Student: What is the target?

Tutor: A zinc finger protein from Saccharopolyspora, possibly just one domain of it. The binder is a nanobody.

Student: Here is the target sequence: MFIRSAGPVAYWRPAQGERHALSPEQRPYPGQAREALCGLRLTVTEPTDCDWFAETCSDCLVRAKALRDAREQA

And the starting nanobody: QVQLQESGGGLVQPGGSLRLSCAASGRTISDAILSWFRQAPGKEREFVAVARLSDGSTFYADSVQGRFTVSRDDAKNTVYLQMNSLKPEDTAVYYCAIVYFEEDDFPEKYWGQGTQVTVSS

The predicted pose of the binder on its target:
């Protein structure tokens, strides 16, 4: 089975000084253990407003853009 | 796409005041988070203040708490940083930046080009 509906390609969350992409199958919540698209294991936090200005993880960005592009071509 | 332009910087004596402006064009900023950062020569950029523009909540770095205040003029799509009781250590290029944190696919950040503040006797 495949997912055809338009939902998020990824959920972005600040962790360890960078913003990381999480897969969209489950909306992240504080305290949840996740693995970012780049492979980093992280615990989801409740981000502060300034956490959203952290640098974007380059691997996460590449992978999220690839998923968006594949969805648009499909 | 949003363009940000800072203005209002200049040379001021210790104890003086300045008001910086961050004017946005291209998109309303009413649902953005806006932050002020500063960078002194040879140092890393540091956080100064942040405002969640949807509800007006603010947070300040300890070094400026009580001296700096964020405000806004929605008609001009502009945010201000009022800087009072300025000290030589406040000397830096000041940048405004915004993010629209509700974008689940790819959060975009927009930066202004900076305005110089120099506090010197």
């Amino acid at each position: 089975m495949f997912i055809r509906s338009a939902g998020p390609v990824a959920y972005w969350r600040p962790a360890q000084g960078e913003r990381h992409a999480l897969s969209p199958e489950q909306r992240p919540y504080p305290g949840q253990a996740r693995e970012a698209l780049c492979g980093l294991r992280l615990t989801v936090t409740e981000p502060t407003d300034c956490d959203w200005f952290a640098e974007t993880c380059s691997d996460c960005l590449v992978r999220a853009k690839a998923l968006r592009d594949a969805r648009e071509q499909a | 796409q949003v363009q940000l332009q800072e203005s209002g910087g200049g040379l001021v004596q210790p104890g003086g005041s300045l008001r910086l402006s961050c004017a946005a064009s291209g998109r309303t900023i009413s649902d953005a988070i806006l932050s002020w950062f500063r960078q002194a020569p040879g140092k890393e950029r540091e956080f100064v203040a942040v405002a969640r523009l949807s509800d007006g909540s603010t947070f300040y770095a300890d070094s400026v708490q009580g001296r700096f205040t964020v405000s806004r003029d929605d008609a001009k799509n502009t945010v201000y940083l009022q800087m009072n009781s300025l000290k030589p250590e406040d000397t830096a290029v000041y940048y405004c930046a915004i993010v629209y944190f509700e974008e689940d696919d790819f959060p975009e950040k927009y930066w202004g080009q900076g305005t110089q503040v120099t506090v010197s006797s």

Where do they meet?

Tutor: Mainly at a helical patch of the target: D49, C50, W52 and F53. The binder's CDR1, CDR2, CDR3 and framework all touch it, and CDR3 also reaches the target's W12, R19 and L61. Numbering is sequential along each chain. All structures and binding outcomes here are computed estimates, and none has been measured.

Student: For the first step, is there any binding benefit from I98P/F106Y in the binder?

Tutor: None. It's a large predicted liability, with no reliable binding pose. Both positions are in CDR3, where I98 grazes the target's F53 and F106 lies against its L61 and K65. Proline may distort the base of the loop, but this pair alone can't assign blame.

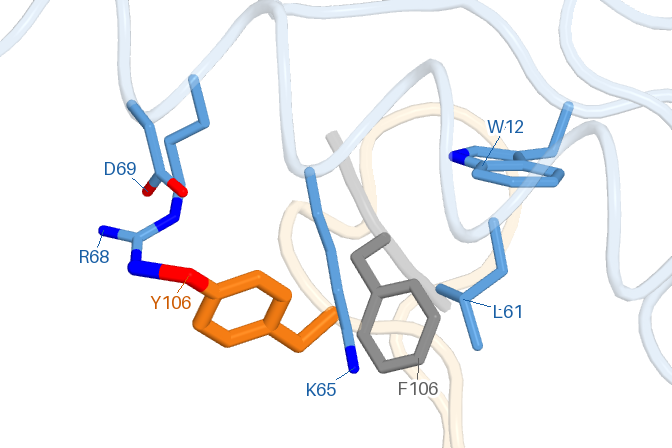
F106Y near the target's W12, L61 and K65, with the old side chain gray, the new one orange and target residues blue. The close-ups each come from a single predicted structure, whose polar contacts are dashed; the text follows the consensus of the predictions, so the two can differ.

Student: Is V99W/F101L expected to be affinity-enhancing or affinity-reducing?

Tutor: Expected to be strongly reducing. In CDR3, V99 packs against the target's W52 and F53, and F101 against W52. The variant has no dependable pose, though I suspect tryptophan is too bulky for valine's place.

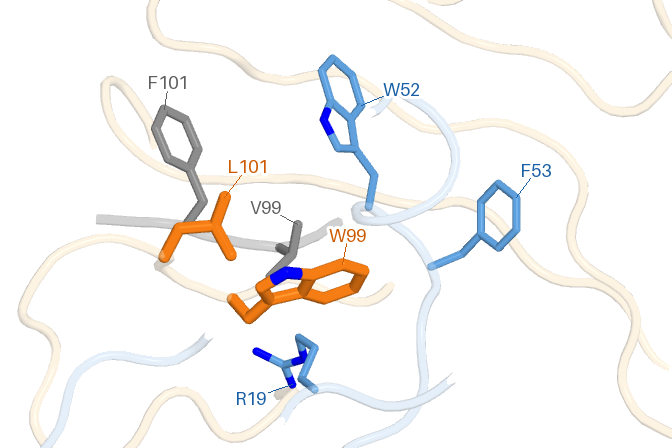
V99W/F101L beside the target's R19, W52 and F53.

Student: Is the S35T/I98F variant worse at binding the target than the running best?

Tutor: Yes, it is predicted to be worse. S35 in CDR1 sits against the target's F53, which I98 only brushes. Both substitutions add bulk and might crowd that area, but the variant can't be placed with confidence.

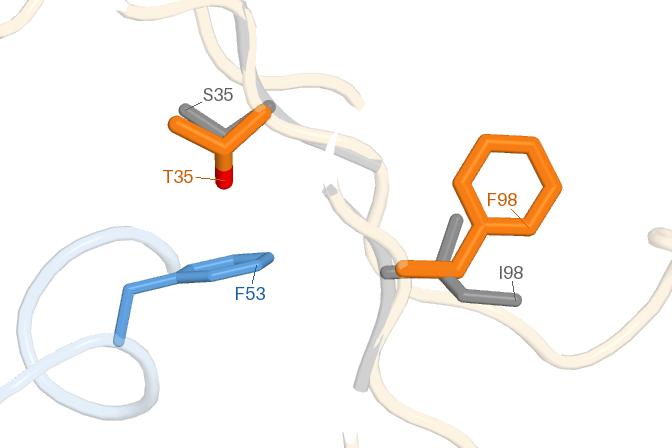
S35T/I98F laid onto the earlier design's pose, with the target's F53.

Student: Can you tell me whether D31S/F106Y improves or worsens binding?

Tutor: It improves predicted binding and becomes the running best. Position 31 in CDR1 has no steady contact either way. Y106 keeps the target's L61, trades K65 for W12 and T56, and hydrogen-bonds to R19 and T56. The binder's P107 gains the target's W52, while D105 loses its bonds to V9 and W12 there.

Tyrosine offers a ring and a hydroxyl, which plausibly suits this partly polar surface, though D31S may contribute. The result also makes I98P the likelier culprit in the first step.

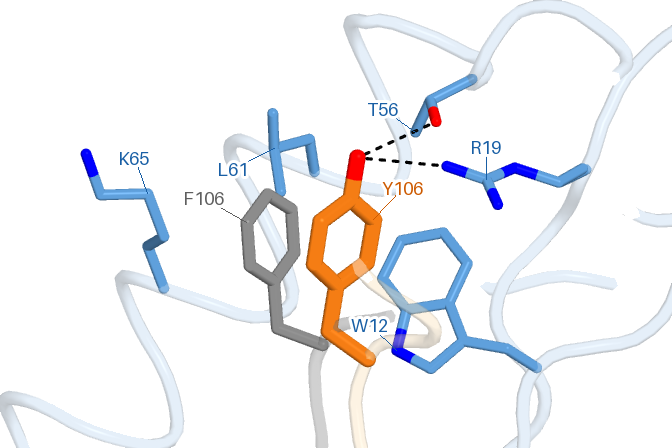
F106Y among the target's W12, R19, T56, L61 and K65.

Student: Any binding benefit from D104T/P107D on top of that?

Tutor: None. It's a major liability in the prediction. In CDR3, D104 rests on the target's P8, whereas T104 only skims P8, A10 and W12. P107 lies against the target's W12 and W52. D107 keeps W12, loses W52, and gains a salt bridge to R19 and a hydrogen bond to T56.

Meanwhile the binder's Y106 loses its bonds to those same two residues and turns to the target's R68. The new salt bridge apparently can't make up for the rearrangement.

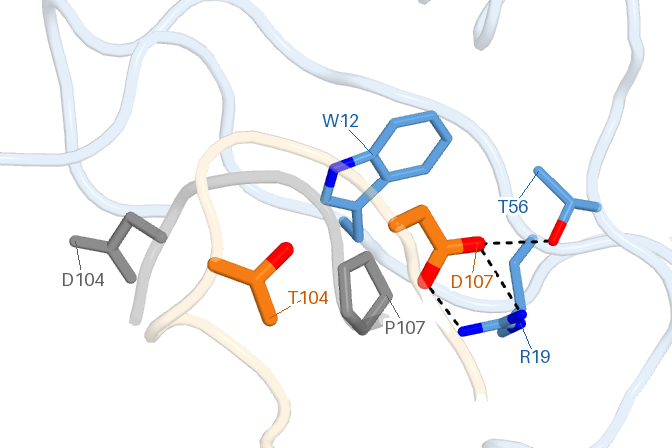
D104T/P107D with the target's W12, R19 and T56, the old binder laid onto the new pose.

Student: Is F59W/A97L expected to enhance or reduce affinity?

Tutor: Expected to reduce it sharply, and no trustworthy pose emerges. F59 in CDR2 hardly reaches the target's C50, while A97 in CDR3 sits against F53. Leucine may take up room that the target's ring needs.

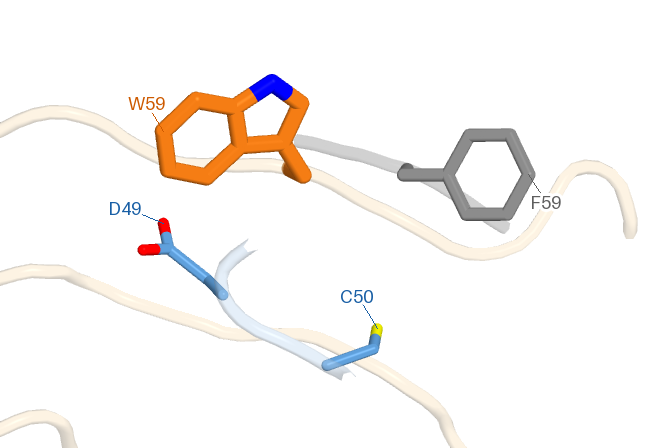
F59W near the target's D49 and C50.

Student: Does the F101P/E103D variant bind worse than the running best?

Tutor: No, it is predicted to bind better, so both CDR3 substitutions carry forward. Proline touches the target's W52 as phenylalanine does, and neither acid at 103 holds a steady contact at this stage. The contacts don't explain the gain.

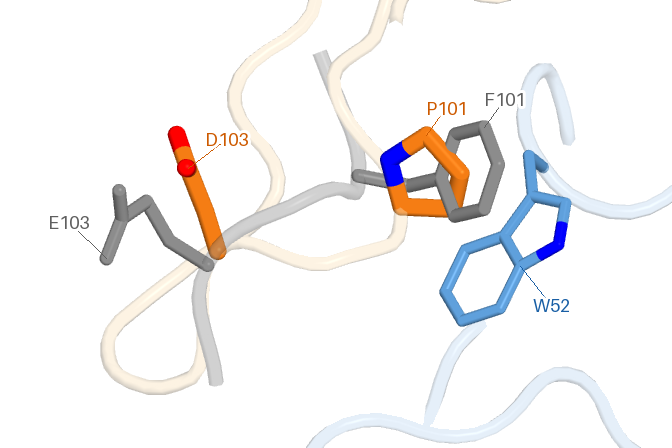
E103D/F101P with the target's W52.

Student: Does D104N/Y106R improve or worsen binding?

Tutor: It worsens it, according to the model. N104 keeps the target's P8 and adds Y11 and backbone hydrogen bonds with W12, but loses D104's salt bridge to R27. R106 makes no lasting contact, so all of tyrosine's packing and bonds go, and the binder's P107 leaves the target's W52. New contacts elsewhere, including a salt bridge from the binder's K109 to the target's E55, evidently don't compensate.

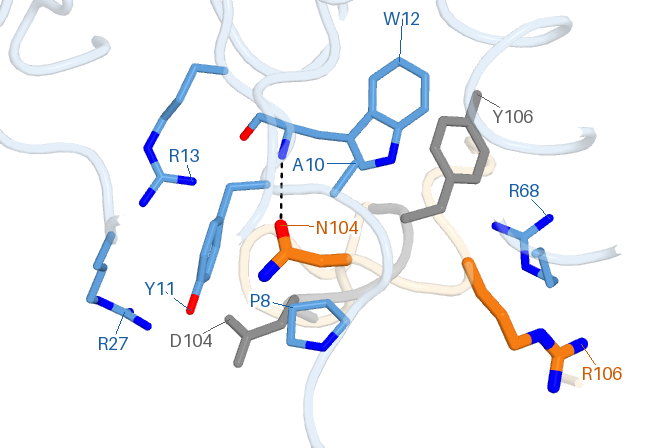
D104N/Y106R with target residues including P8, Y11, W12, R27 and R68.

Student: Is there any binding benefit from I33Y/P107Q?

Tutor: None. The modelled penalty is large, and the pose is uncertain. I33 in CDR1 spans the target's D49, W52 and F53, where tyrosine may not fit. Glutamine also removes the rigid proline that lies against the target's W12 and W52. Either could be responsible.

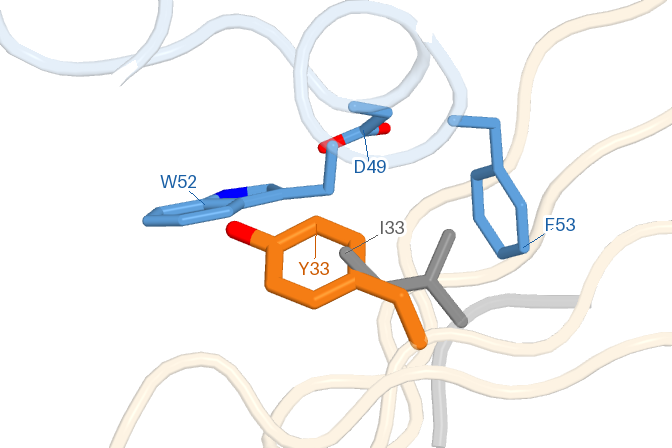
I33Y beside the target's D49, W52 and F53.

Student: Should we expect D55T/P101V to be affinity-enhancing or affinity-reducing?

Tutor: Expected to be enhancing, which makes it the running best. Position 55 in CDR2 has no steady contact before or after, and valine takes over proline's contact with the target's W52. The binder's V99 actually loses the target's W52, and D105 loses a salt bridge to R68, so contacts don't account for this. Removing an acid might help near the target's acidic D49, but that is speculation.

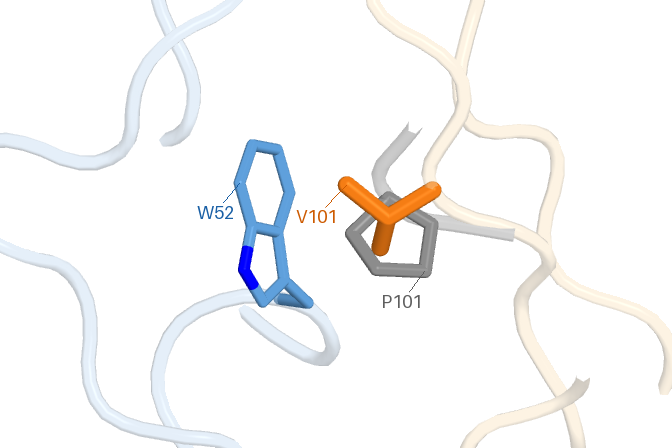
P101V next to the target's W52.

Student: Is the V101P/D105G variant worse at binding than the running best?

Tutor: No, it is about equivalent in the prediction, so we keep V101 and D105. Valine and proline both meet the target's W52, and either residue at 105 only grazes W12. This hints that D55T matters in the previous step, although D105G clouds the comparison.

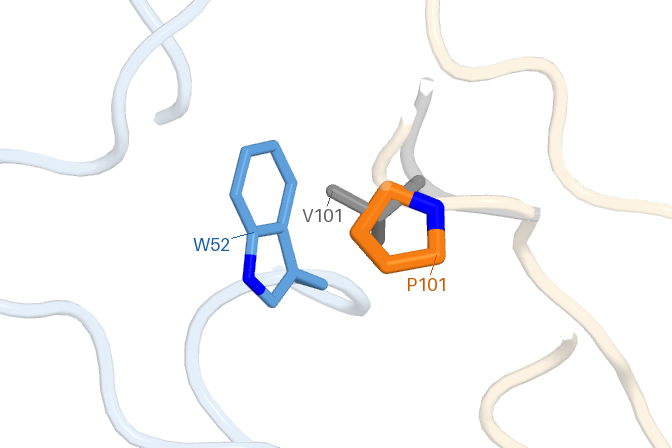
V101P next to the target's W52.

Student: Can you tell me whether A97Y/K109F improves or worsens binding?

Tutor: It greatly worsens predicted binding, leaving no credible pose. Tyrosine, like leucine earlier, may be too large beside the target's F53. K109 in CDR3 packs on the target's R19 and F53 and hydrogen-bonds to the backbone of F53 and A54. Phenylalanine would remove the like-charge pairing with R19, but its side chain can't form hydrogen bonds.

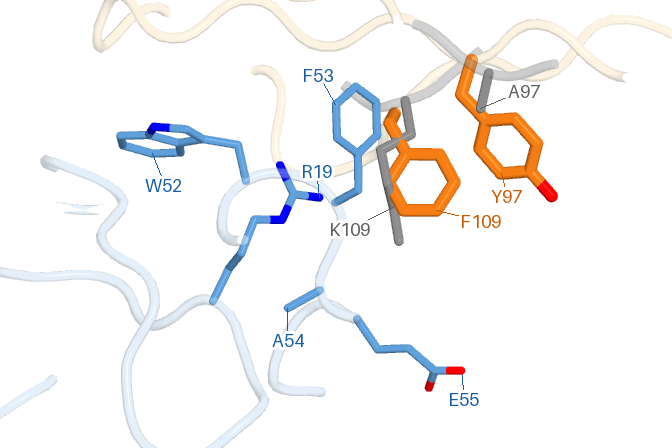
K109F/A97Y with the target's R19, W52, F53, A54 and E55.

Student: Any benefit to binding from I33A/Y106M?

Tutor: None. It's predicted to be a severe liability, with no settled pose. Alanine probably leaves a gap where isoleucine meets the target's D49, W52 and F53. Methionine lacks both the ring and the hydroxyl that Y106 brings to the target's W12, R19, T56 and L61.

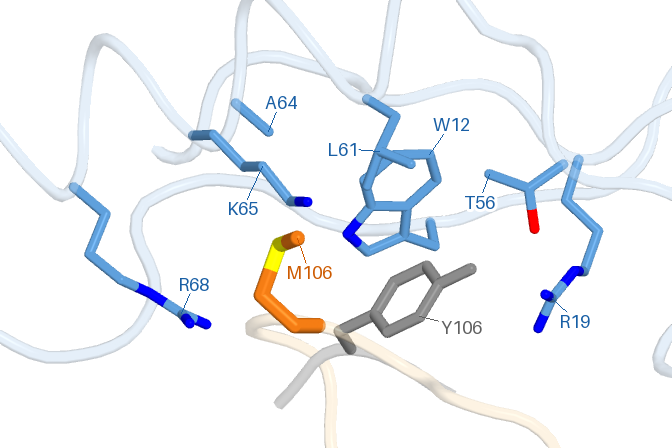
Y106M among target residues including W12, R19, T56 and L61.

Student: Is S35F/V50L expected to raise or lower affinity?

Tutor: Expected to lower it substantially. F35 adds the target's C50 to its F53 contact, while in CDR2, L50 keeps the target's D49 but loses C50. Around them, the binder's I33 loses F53, framework F47 loses C50, and Y106 loses its bond to R19. The binder's V99, K109 and W111 gain contacts, yet the extra bulk seems to disturb a close fit.

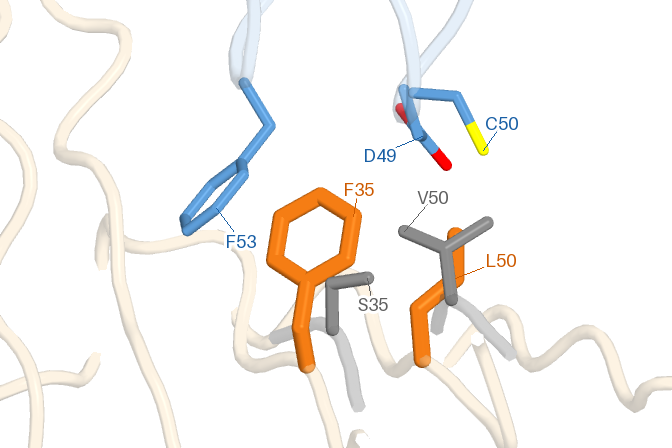
V50L/S35F against the target's D49, C50 and F53.

Student: Is the V50E/F59M variant a worse binder than the running best?

Tutor: Yes, far worse in the model, and it has no convincing pose. V50 sits against the target's D49 and C50, so glutamate would put one acid beside another, probably unfavorably. F59 only brushes the target's C50, but its replacement could matter too.

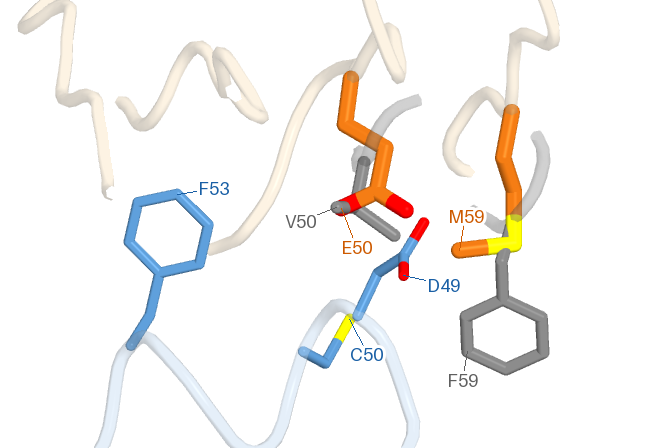
V50E/F59M near the target's D49, C50 and F53.

Student: Does I98L/P107S improve or worsen binding?

Tutor: It worsens predicted binding considerably. Leucine skims the target's F53 just as isoleucine does. S107 keeps the target's W12 and the backbone hydrogen bond to R19 but loses W52, and the binder's Y106 loses its own bond to R19. Proline may hold the loop in shape for its neighbor, though I98L isn't cleared.

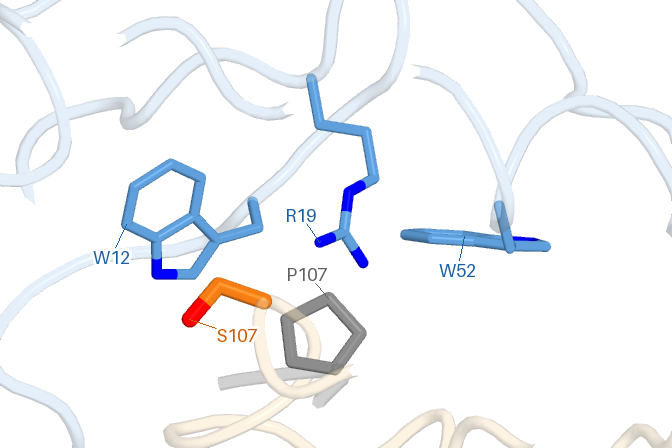
P107S with the target's W12, R19 and W52.

Student: Which design is best overall?

Tutor: The one from the D55T/P101V step, carrying D31S/D55T/F101V/E103D/F106Y relative to the start. It is predicted to bind far better than the starting nanobody, with a confidently modelled interface. In this complex the binder's D103 forms salt bridges with the target's R13 and R27.

Its sequence is: QVQLQESGGGLVQPGGSLRLSCAASGRTISSAILSWFRQAPGKEREFVAVARLSTGSTFYADSVQGRFTVSRDDAKNTVYLQMNSLKPEDTAVYYCAIVYVEDDDYPEKYWGQGTQVTVSS

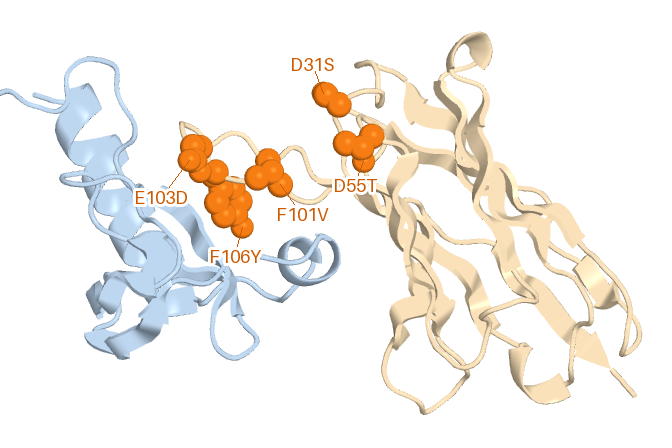
The whole final complex, with the target pale blue, the binder pale orange and side chains that differ from the start as orange spheres.

Student: So what does this target want from a binder?

Tutor: The predictions favor a close fit around the target's D49, C50, W52 and F53. On the binder, that means small residues at 35 and 97, branched aliphatic ones at 33, 50 and 99, and the framework rings F37 and F47. R52 pairs with the target's D49, and valine or proline suits binder position 101.

Along CDR3, they favor an acid at 103 facing the target's arginines, tyrosine at 106 for packing and hydrogen bonds, proline at 107 against the target's tryptophans, and lysine at 109 to reach its backbone.

They argue against adding bulk around the target's F53, shrinking binder position 33, placing an acid at 50, or replacing the binder's I98, Y106 or P107. Because the substitutions come in pairs, each single-position preference remains an inference.